User: The target is ferrous iron transport protein A from Oscillatoriales, possibly one domain of it: MNTNTYLRNLAVGCRGRVVGYEMVSGGYTGRLISMGLTPGTEFTLTRHMPLGGCVEIEVQGCNLSLRKHEADALCIEEVDEESTDIEFYN

The starting antibody Fv is: VH: QVQLVQSGAEVKKPGSSVKVSCKASGGTISKMYISWVRQAPGQGLEWMGWIMVRYGTANYAQKFQGRVIITADESSNTAYMELNSLKSEDTAVYYCAKMLLVKGSDPNGTNVTLPGIWGQGTMVTVSS VL: DIVLTQTPLSLPVSLGDQASISCRSSQSLLLSDGDSELHWYLQKPGQSPKLLIYKASNRASGVPDRFSGSGSGTDFTLKISRVEAEDLGVYFCSQYLSVSSYTFGAGTKLELK

Structure prediction before any mutation:
């Protein structure tokens, strides 16, 4: 399981899979489940909103917008991690 | 070392179509995201779209929606860009580029995707 | 689409000069980590573009430290502390906040006086 586990980390165009929910943010779990974001659900990250706000994803053909607090409550893993090549360090 | 080698220059008439190839070596194209970017003479860069080859899923810039088709053939390790209904304004160098996932050293940072490995370009000239 | 406006469009220099190129975005490029989704490319004459800077200020591998990027949100600057002949070409800024919209600035041509 990946240790890098939130939507805020995922690059535009990359695919992810829901693995669970952040324990400290348990108040958002019901909302995330109602949006169809349950363990095993795959999605594509489609947009990082300006000013570090919402994240948009595509799930089963539907677009979902998650506020920062909702996105941070969702634990994910990257689906296509093996397709990454080069890391750049500064 | 991944390399992208594109097909040769083409001269086309208005109204026709062009299909430019982009062959990968040093890596398996099914594990790549391939973008297409064009550059009109003396002009800037214009992104056309990309394909996630493993899934066959393409995303297109709105300007090119309906005119561009981006595909790939895993058996030949080659991506393709087809542009239909050519106009003189489509005269440009067409580049393919492998998208890189850049994961910096900060584990809390946002990763980014960007075109990092480029083909040599293919000149397409559209003239009467 | 997000429009990136570069100034100047042409920047004549002498070798050894300091050069400064501006990129302004029509919308904020700020990410949740405090960095910005703004990248810089150099296209030398007859060559494909090459990545210089990612996320506003991070040098790509092999890029000399005379190149530096700064800025956040909507206003960004690329500086070259001492221009060398190999730095001549066209500089582009770019952004990718949405899967369907990768955009570039019009470019700044760095050329000899």
């Amino acid at each position: 399981m990946n240790t890098n586990t939130y939507l805020r980390n995922l690059a535009v165009g990359c695919r992810g899979r829901v693995v669970g929910y952040e324990m400290v943010s348990g108040g958002y779990t019901g909302r995330l489940i109602s949006m169809g974001l349950t363990p095993g659900t795959e999605f594509t990250l489609t947009r990082h909103m300006p000013l570090g706000g919402c994240v948009e994803i595509e799930v089963q053909g539907c677009n979902l917008s998650l506020r920062k607090h909702e996105a941070d409550a969702l634990c994910i893993e990257e689906v296509d991690e093996e397709s990454t090549d080069i890391e750049f360090y500064n | 070392q991944v390399q992208l080698v594109q097909s040769g220059a083409e001269v086309k008439k208005p109204g026709s179509s062009v299909k430019v190839s982009c062959k990968a070596s040093g890596g398996t194209i099914s594990k790549m995201y391939i973008s297409w970017v064009r550059q009109a003479p003396g002009q800037g860069l214009e992104w056309m779209g990309w394909i996630m080859v493993r899934y066959g899923t393409a995303n297109y810039a709105q300007k090119f929606q309906g005119r561009v088709i981006i595909t790939a053939d895993e058996s030949s390790n080659t991506a393709y860009m087809e542009l239909n209904s050519l106009k003189s304004e489509d005269t440009a160098v067409y580049y393919c580029a492998k998208m890189l996932l850049v994961k910096g050293s900060d584990p809390n940072g946002t990763n980014v995707t960007l075109p990092g490995i480029w083909g040599q370009g293919t000149m397409v000239t559209v003239s009467s | 689409d997000i429009v990136l406006t570069q100034t100047p469009l042409s920047l004549p220099v002498s070798l050894g000069d300091q050069a400064s190129i501006s990129c302004r975005s029509s919308q904020s490029l700020l990410l949740s980590d405090g960095d910005s989704e703004l990248h810089w490319y150099l296209q030398k004459p007859g060559q494909s573009p090459k990545l210089l800077i990612y996320k506003a200020s991070n040098r790509a591998s092999g890029v000399p430290d005379r190149f530096s990027g700064s800025g956040s949100g909507t206003d960004f600057t690329l500086k070259i502390s001492r221009v060398e002949a190999e730095d001549l070409g066209v500089y582009f800024c770019s952004q990718y906040l949405s899967v369907s919209s990768y955009t570039f600035g019009a470019g700044t041509k760095l050329e000899l006086k």

Where do they meet?

Advisor: In the model, CDR-H3 reaches target R8 and N9 and the acidic stretch from E78 to F88. CDR-H1 and CDR-H2 face G13, R15 and D80, while the light chain lies along T46 to G52. Numbering is sequential along each chain; binder residues carry VH or VL, and unprefixed residues are the target's. All structures and binding effects here are computed rather than measured.

User: What does VH T110Q with VL L31I/S98N do?

Advisor: VH T110 hydrogen-bonds to the R8 backbone and rests against R8 and H48. VL L31 also touches H48, and VL S98 touches R47. The combination is expected to hurt. Glutamine keeps only H48, isoleucine loses its contact, and asparagine stays on R47, suggesting a looser fit around R8 and H48.

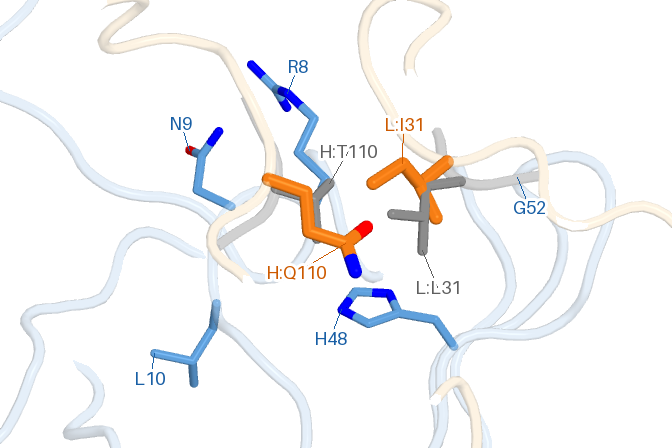
VH T110Q and VL L31I near R8 and H48, with old side chains gray, new ones orange and target residues blue. Each close-up shows one of several predicted models, with close polar atoms joined by dashes; the text follows the consensus of the predictions, so the two can differ.

User: And VH T57R/G109S?

Advisor: VH T57, in CDR-H2, has no steady contact, and the VH G109 backbone bonds to N9. This pair is expected to enhance affinity and becomes the best design so far. Serine keeps the N9 bond. Arginine bonds to T44 and forms a salt bridge with E58, which may outweigh its closeness to positive R15, though either mutation could be responsible.

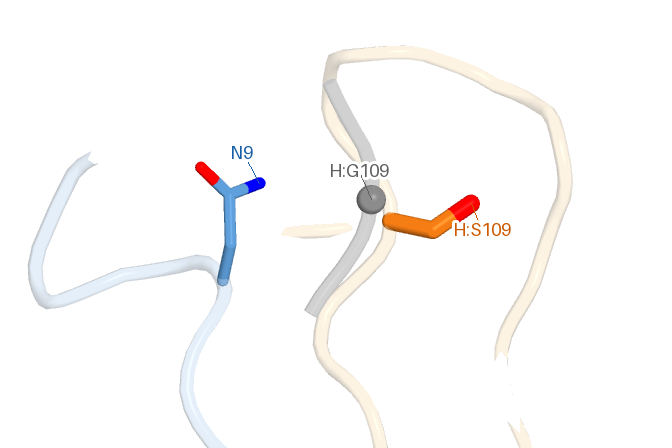
VH G109S beside target N9.

User: Building on that, what about VH V53P/N108D/T110I?

Advisor: VH V53 has no stable partner, VH N108 grazes R8 and N9, and VH T110 holds R8 and H48. The calculation disfavors this set. Aspartate pairs with R8 and proline makes no contact, while isoleucine, lacking a hydroxyl, loses the R8 backbone bond. That loss or a proline-constrained CDR-H2 may be the cost.

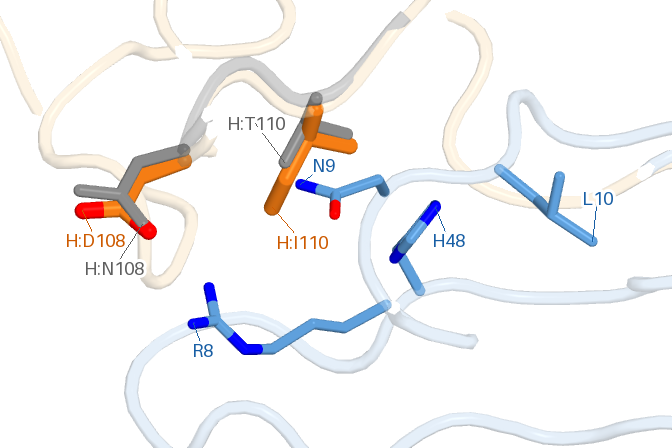
VH N108D/T110I near target R8, N9 and H48.

User: How does VH R57Y/N111Y fare?

Advisor: VH R57 engages T44 and E58; VH N111 bonds to the N9 backbone through both main chain and side chain. The variant is predicted to bind more weakly. VH Y57 offers E58 only a hydrogen bond, and VH Y111 trades its side-chain bond for packing on N9 and E78. Added bulk apparently fails to replace these polar contacts.

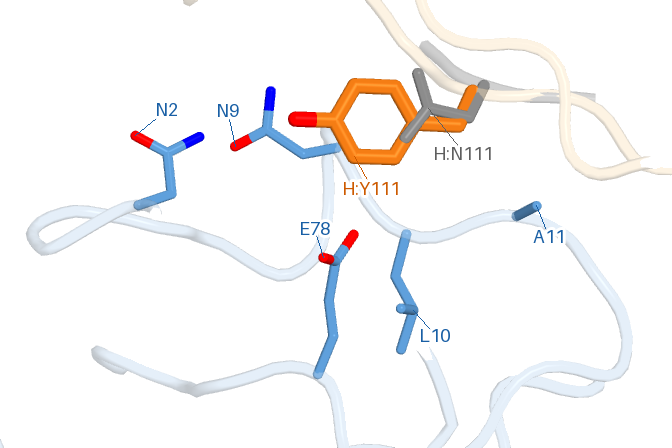
VH N111Y among target N9, A11 and E78.

User: What about VH M52H/R57S?

Advisor: VH M52 lies against R15, and VH R57 pairs with E58. The change is predicted to be neutral and is not kept. Neither replacement makes steady contact, and VH Y55 loses D80. The contacts don't explain this tolerance, but the E58 bridge seems dispensable.

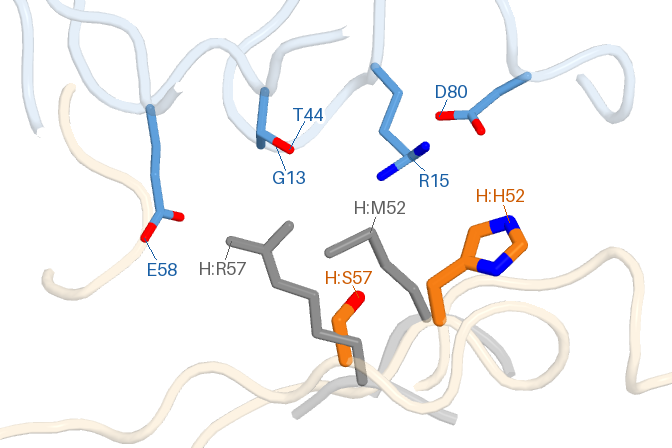
VH M52H/R57S near target R15, T44 and E58.

User: And VH K103R/N108D/T113R?

Advisor: In CDR-H3, VH K103 pairs with E78 and lies on I86 and F88, VH N108 skims R8 and N9, and VH T113 bonds to the V12 backbone. This round is expected to help, giving the new best design so far. VH R103 keeps E78 and adds bonds to T84 and the E82 backbone. VH D108 pairs with R8, and VH R113 keeps V12 while pairing with E82. Charge matching is the likely reason, though no mutation is isolated.

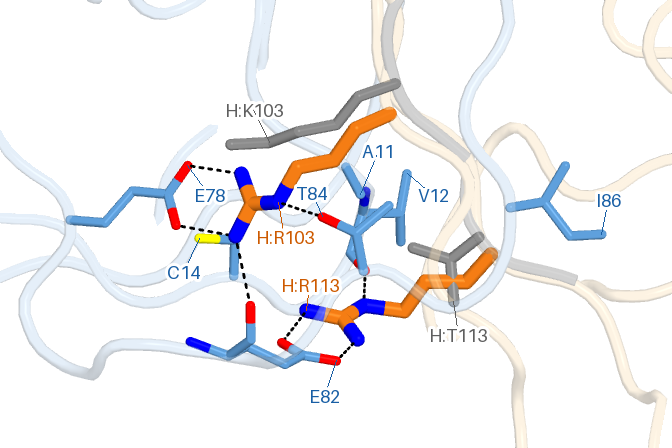
VH K103R/T113R with target V12, E78, E82 and T84.

User: From there, what does VH D106V/D108E/N111D do?

Advisor: VH D106 brushes N90, VH D108 pairs with R8, and VH N111 bonds to N9. These mutations are expected to reduce affinity. Valine finds no partner, and the longer glutamate misses the R8 bridge. VH D111 loses the amide's bond to the N9 backbone and sits near E78, probably repelling it.

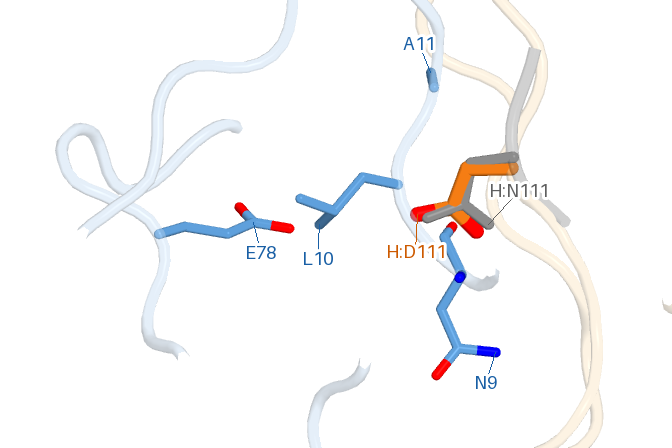
VH N111D near target N9, A11 and E78.

User: What about VH V102G/T110K with VL S98A?

Advisor: VH V102 nestles against I86 and F88, VH T110 holds R8 and H48, and VL S98 touches R47. The set is predicted to be strongly deleterious. Alanine keeps R47, and lysine keeps the R8 bond but leaves H48. Glycine gives up most of valine's hydrophobic packing, plausibly loosening the loop, as VH R103 also loses T84.

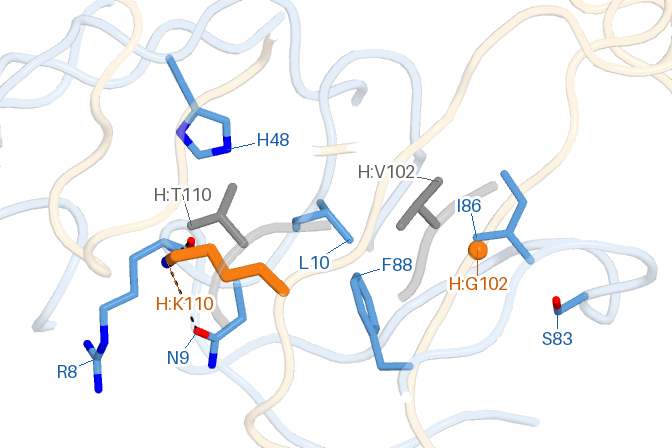
VH V102G/T110K with target R8, H48, I86 and F88.

User: And VH R103K with VL Y102P?

Advisor: VH R103 engages E78, E82 and T84, while VL Y102 has no lasting target contact. The pair is disfavored by the calculation. Lysine keeps the E78 bridge but loses E82 and T84, so arginine's broader hydrogen bonding may matter. Proline could also disturb CDR-L3.

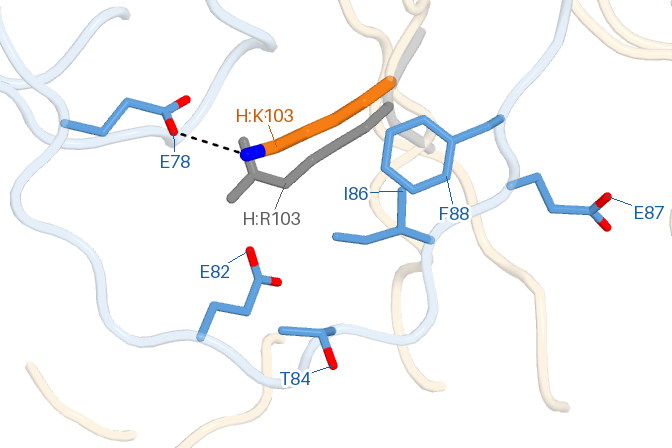
VH R103K near target E78, E82 and T84.

User: How about VH L101R/R113K with VL L30W?

Advisor: VH L101 leans on E82 and makes backbone bonds with D85 and I86. VH R113 holds A11, V12 and E82, and VL L30 grazes P50 and L51. This design is predicted to bind far more weakly. VH R101 pairs with E78 but loses those backbone bonds, VH K113 touches only C14, and tryptophan meets L51. Positive charge near the acidic stretch seems to need precise placement.

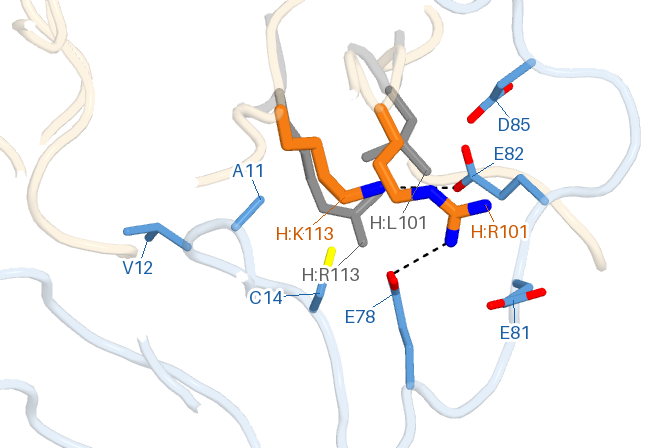
VH L101R/R113K among target C14, E78, E82 and D85.

User: What happens with VH D108T/N111L and VL L97S?

Advisor: VH D108 pairs with R8, VH N111 bonds to N9, and VL L97 touches P50 and bonds to the H48 backbone. Together the mutations are expected to hurt badly. The main-chain bonds survive, but the R8 bridge, the side-chain bond to N9 and the P50 packing vanish. VH R103 also loses E78 and T84, suggesting disruption along the loop.

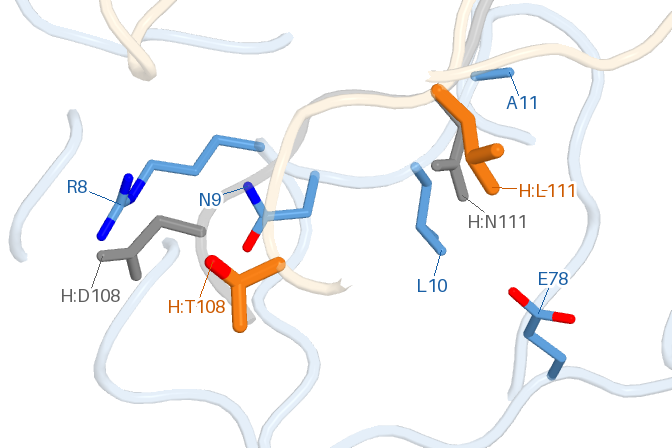
VH D108T/N111L near target R8, N9 and A11.

User: And VH V102W/T110N with VL S28M?

Advisor: VH V102 sits on I86 and F88, VH T110 on R8 and H48, and VL S28 on L51. The calculation strongly disfavors this round. Methionine adds P50, but tryptophan shifts to E87 and asparagine scarcely reaches R8 or N9. Both heavy-chain sites may prefer a compact, branched side chain.

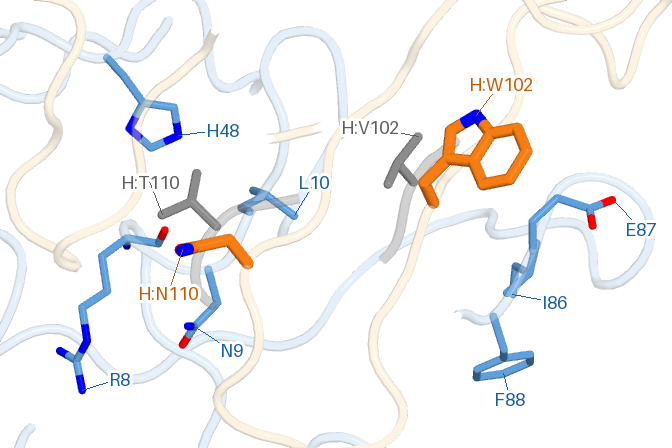
VH V102W/T110N with target R8, I86, E87 and F88.

User: What about VH Y55H/S109G?

Advisor: VH Y55 lies against R15 and bonds to D80; VH S109 bonds to N9 and touches F88. The pair is expected to reduce affinity. Histidine preserves tyrosine's contacts, whereas glycine loses F88 and VH R103 loses its T84 bond. A more flexible CDR-H3 is one possible cause.

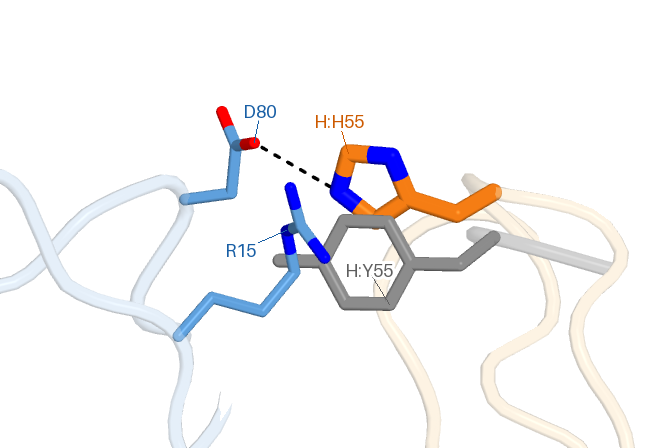
VH Y55H beside target R15 and D80.

User: How does VH R57Y/D108P do?

Advisor: VH R57 and VH D108 form salt bridges with E58 and R8, respectively. Much weaker binding is predicted. Tyrosine still bonds to E58, but proline abandons R8, and neighboring VH P107 loses its N9 bond. Since the E58 bridge seemed dispensable earlier, the proline is a plausible culprit.

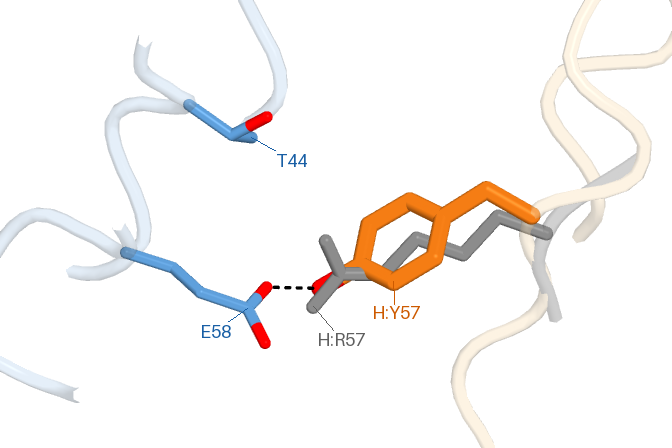
VH R57Y near target T44 and E58.

User: And VH R103W/V112A?

Advisor: VH R103 links E78, E82 and T84 and makes backbone bonds with I86 and F88; VH V112 only brushes A11. This is predicted to be highly deleterious. Alanine changes little at the interface, while tryptophan rests on I86 and F88 without any of those polar bonds, probably a poor exchange on an acidic surface.

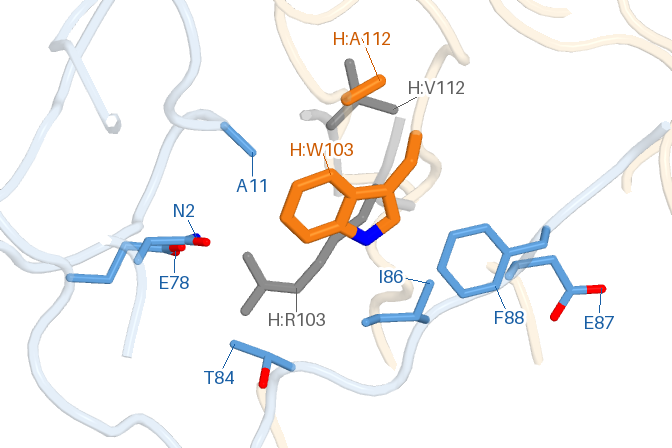
VH R103W/V112A with target A11, E78, I86 and F88.

User: What about VH Y55F/D106L with VL Y96W?

Advisor: VH Y55 contacts R15 and D80, VH D106 skims N90, and VL Y96 rests on V12. Predicted binding is about unchanged, so the set is not kept. Phenylalanine keeps R15 without the D80 bond, leucine settles on N90, and tryptophan eases off V12. Small gains and losses may cancel.

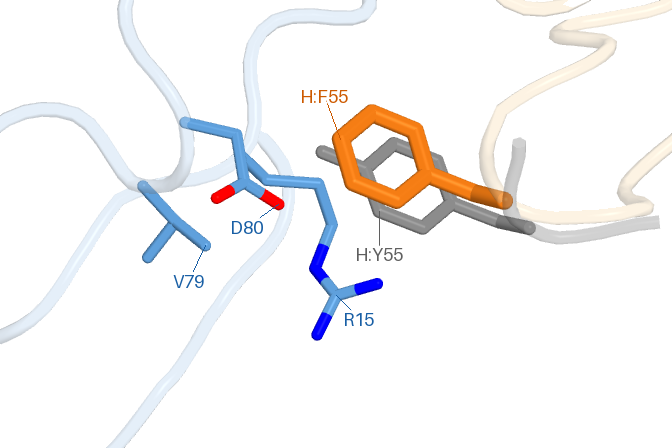
VH Y55F near target R15 and D80.

User: Which design comes out best, and what does this target want?

Advisor: The best carries VH T57R/K103R/N108D/G109S/T113R with VL unchanged. It has a confidently modelled interface and is predicted to bind far more tightly than the start: VH: QVQLVQSGAEVKKPGSSVKVSCKASGGTISKMYISWVRQAPGQGLEWMGWIMVRYGRANYAQKFQGRVIITADESSNTAYMELNSLKSEDTAVYYCAKMLLVRGSDPDSTNVRLPGIWGQGTMVTVSS VL: DIVLTQTPLSLPVSLGDQASISCRSSQSLLLSDGDSELHWYLQKPGQSPKLLIYKASNRASGVPDRFSGSGSGTDFTLKISRVEAEDLGVYFCSQYLSVSSYTFGAGTKLELK

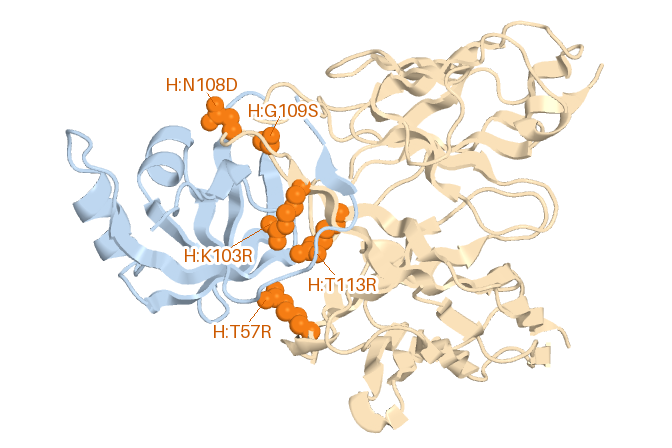
The final complex, with the target pale blue, the binder pale orange and mutated side chains as orange spheres.

Mutations always came in groups, so preferences at single positions are inferences. The predictions favor a CDR-H3 that matches local charge: VH R103 and VH R113 toward E78 and E82, and VH D108 toward R8. They also favor small polar VH S109, VH T110 and VH N111 along R8 and N9, with aliphatic VH L101 and VH V102 against the stretch from E82 to F88.

CDR-H2 looks more tolerant: VH R57 suits E58, but neither that bridge nor the VH Y55 hydroxyl appears essential. VL L97 and VL V99 supply backbone bonds to H48 and T46. The predictions argue against tryptophan at VH 102 or 103, glycine at VH 102, proline at VH 108, an acid at VH 111 beside E78, and trading the loop's hydrogen bonds for bulk or charge alone.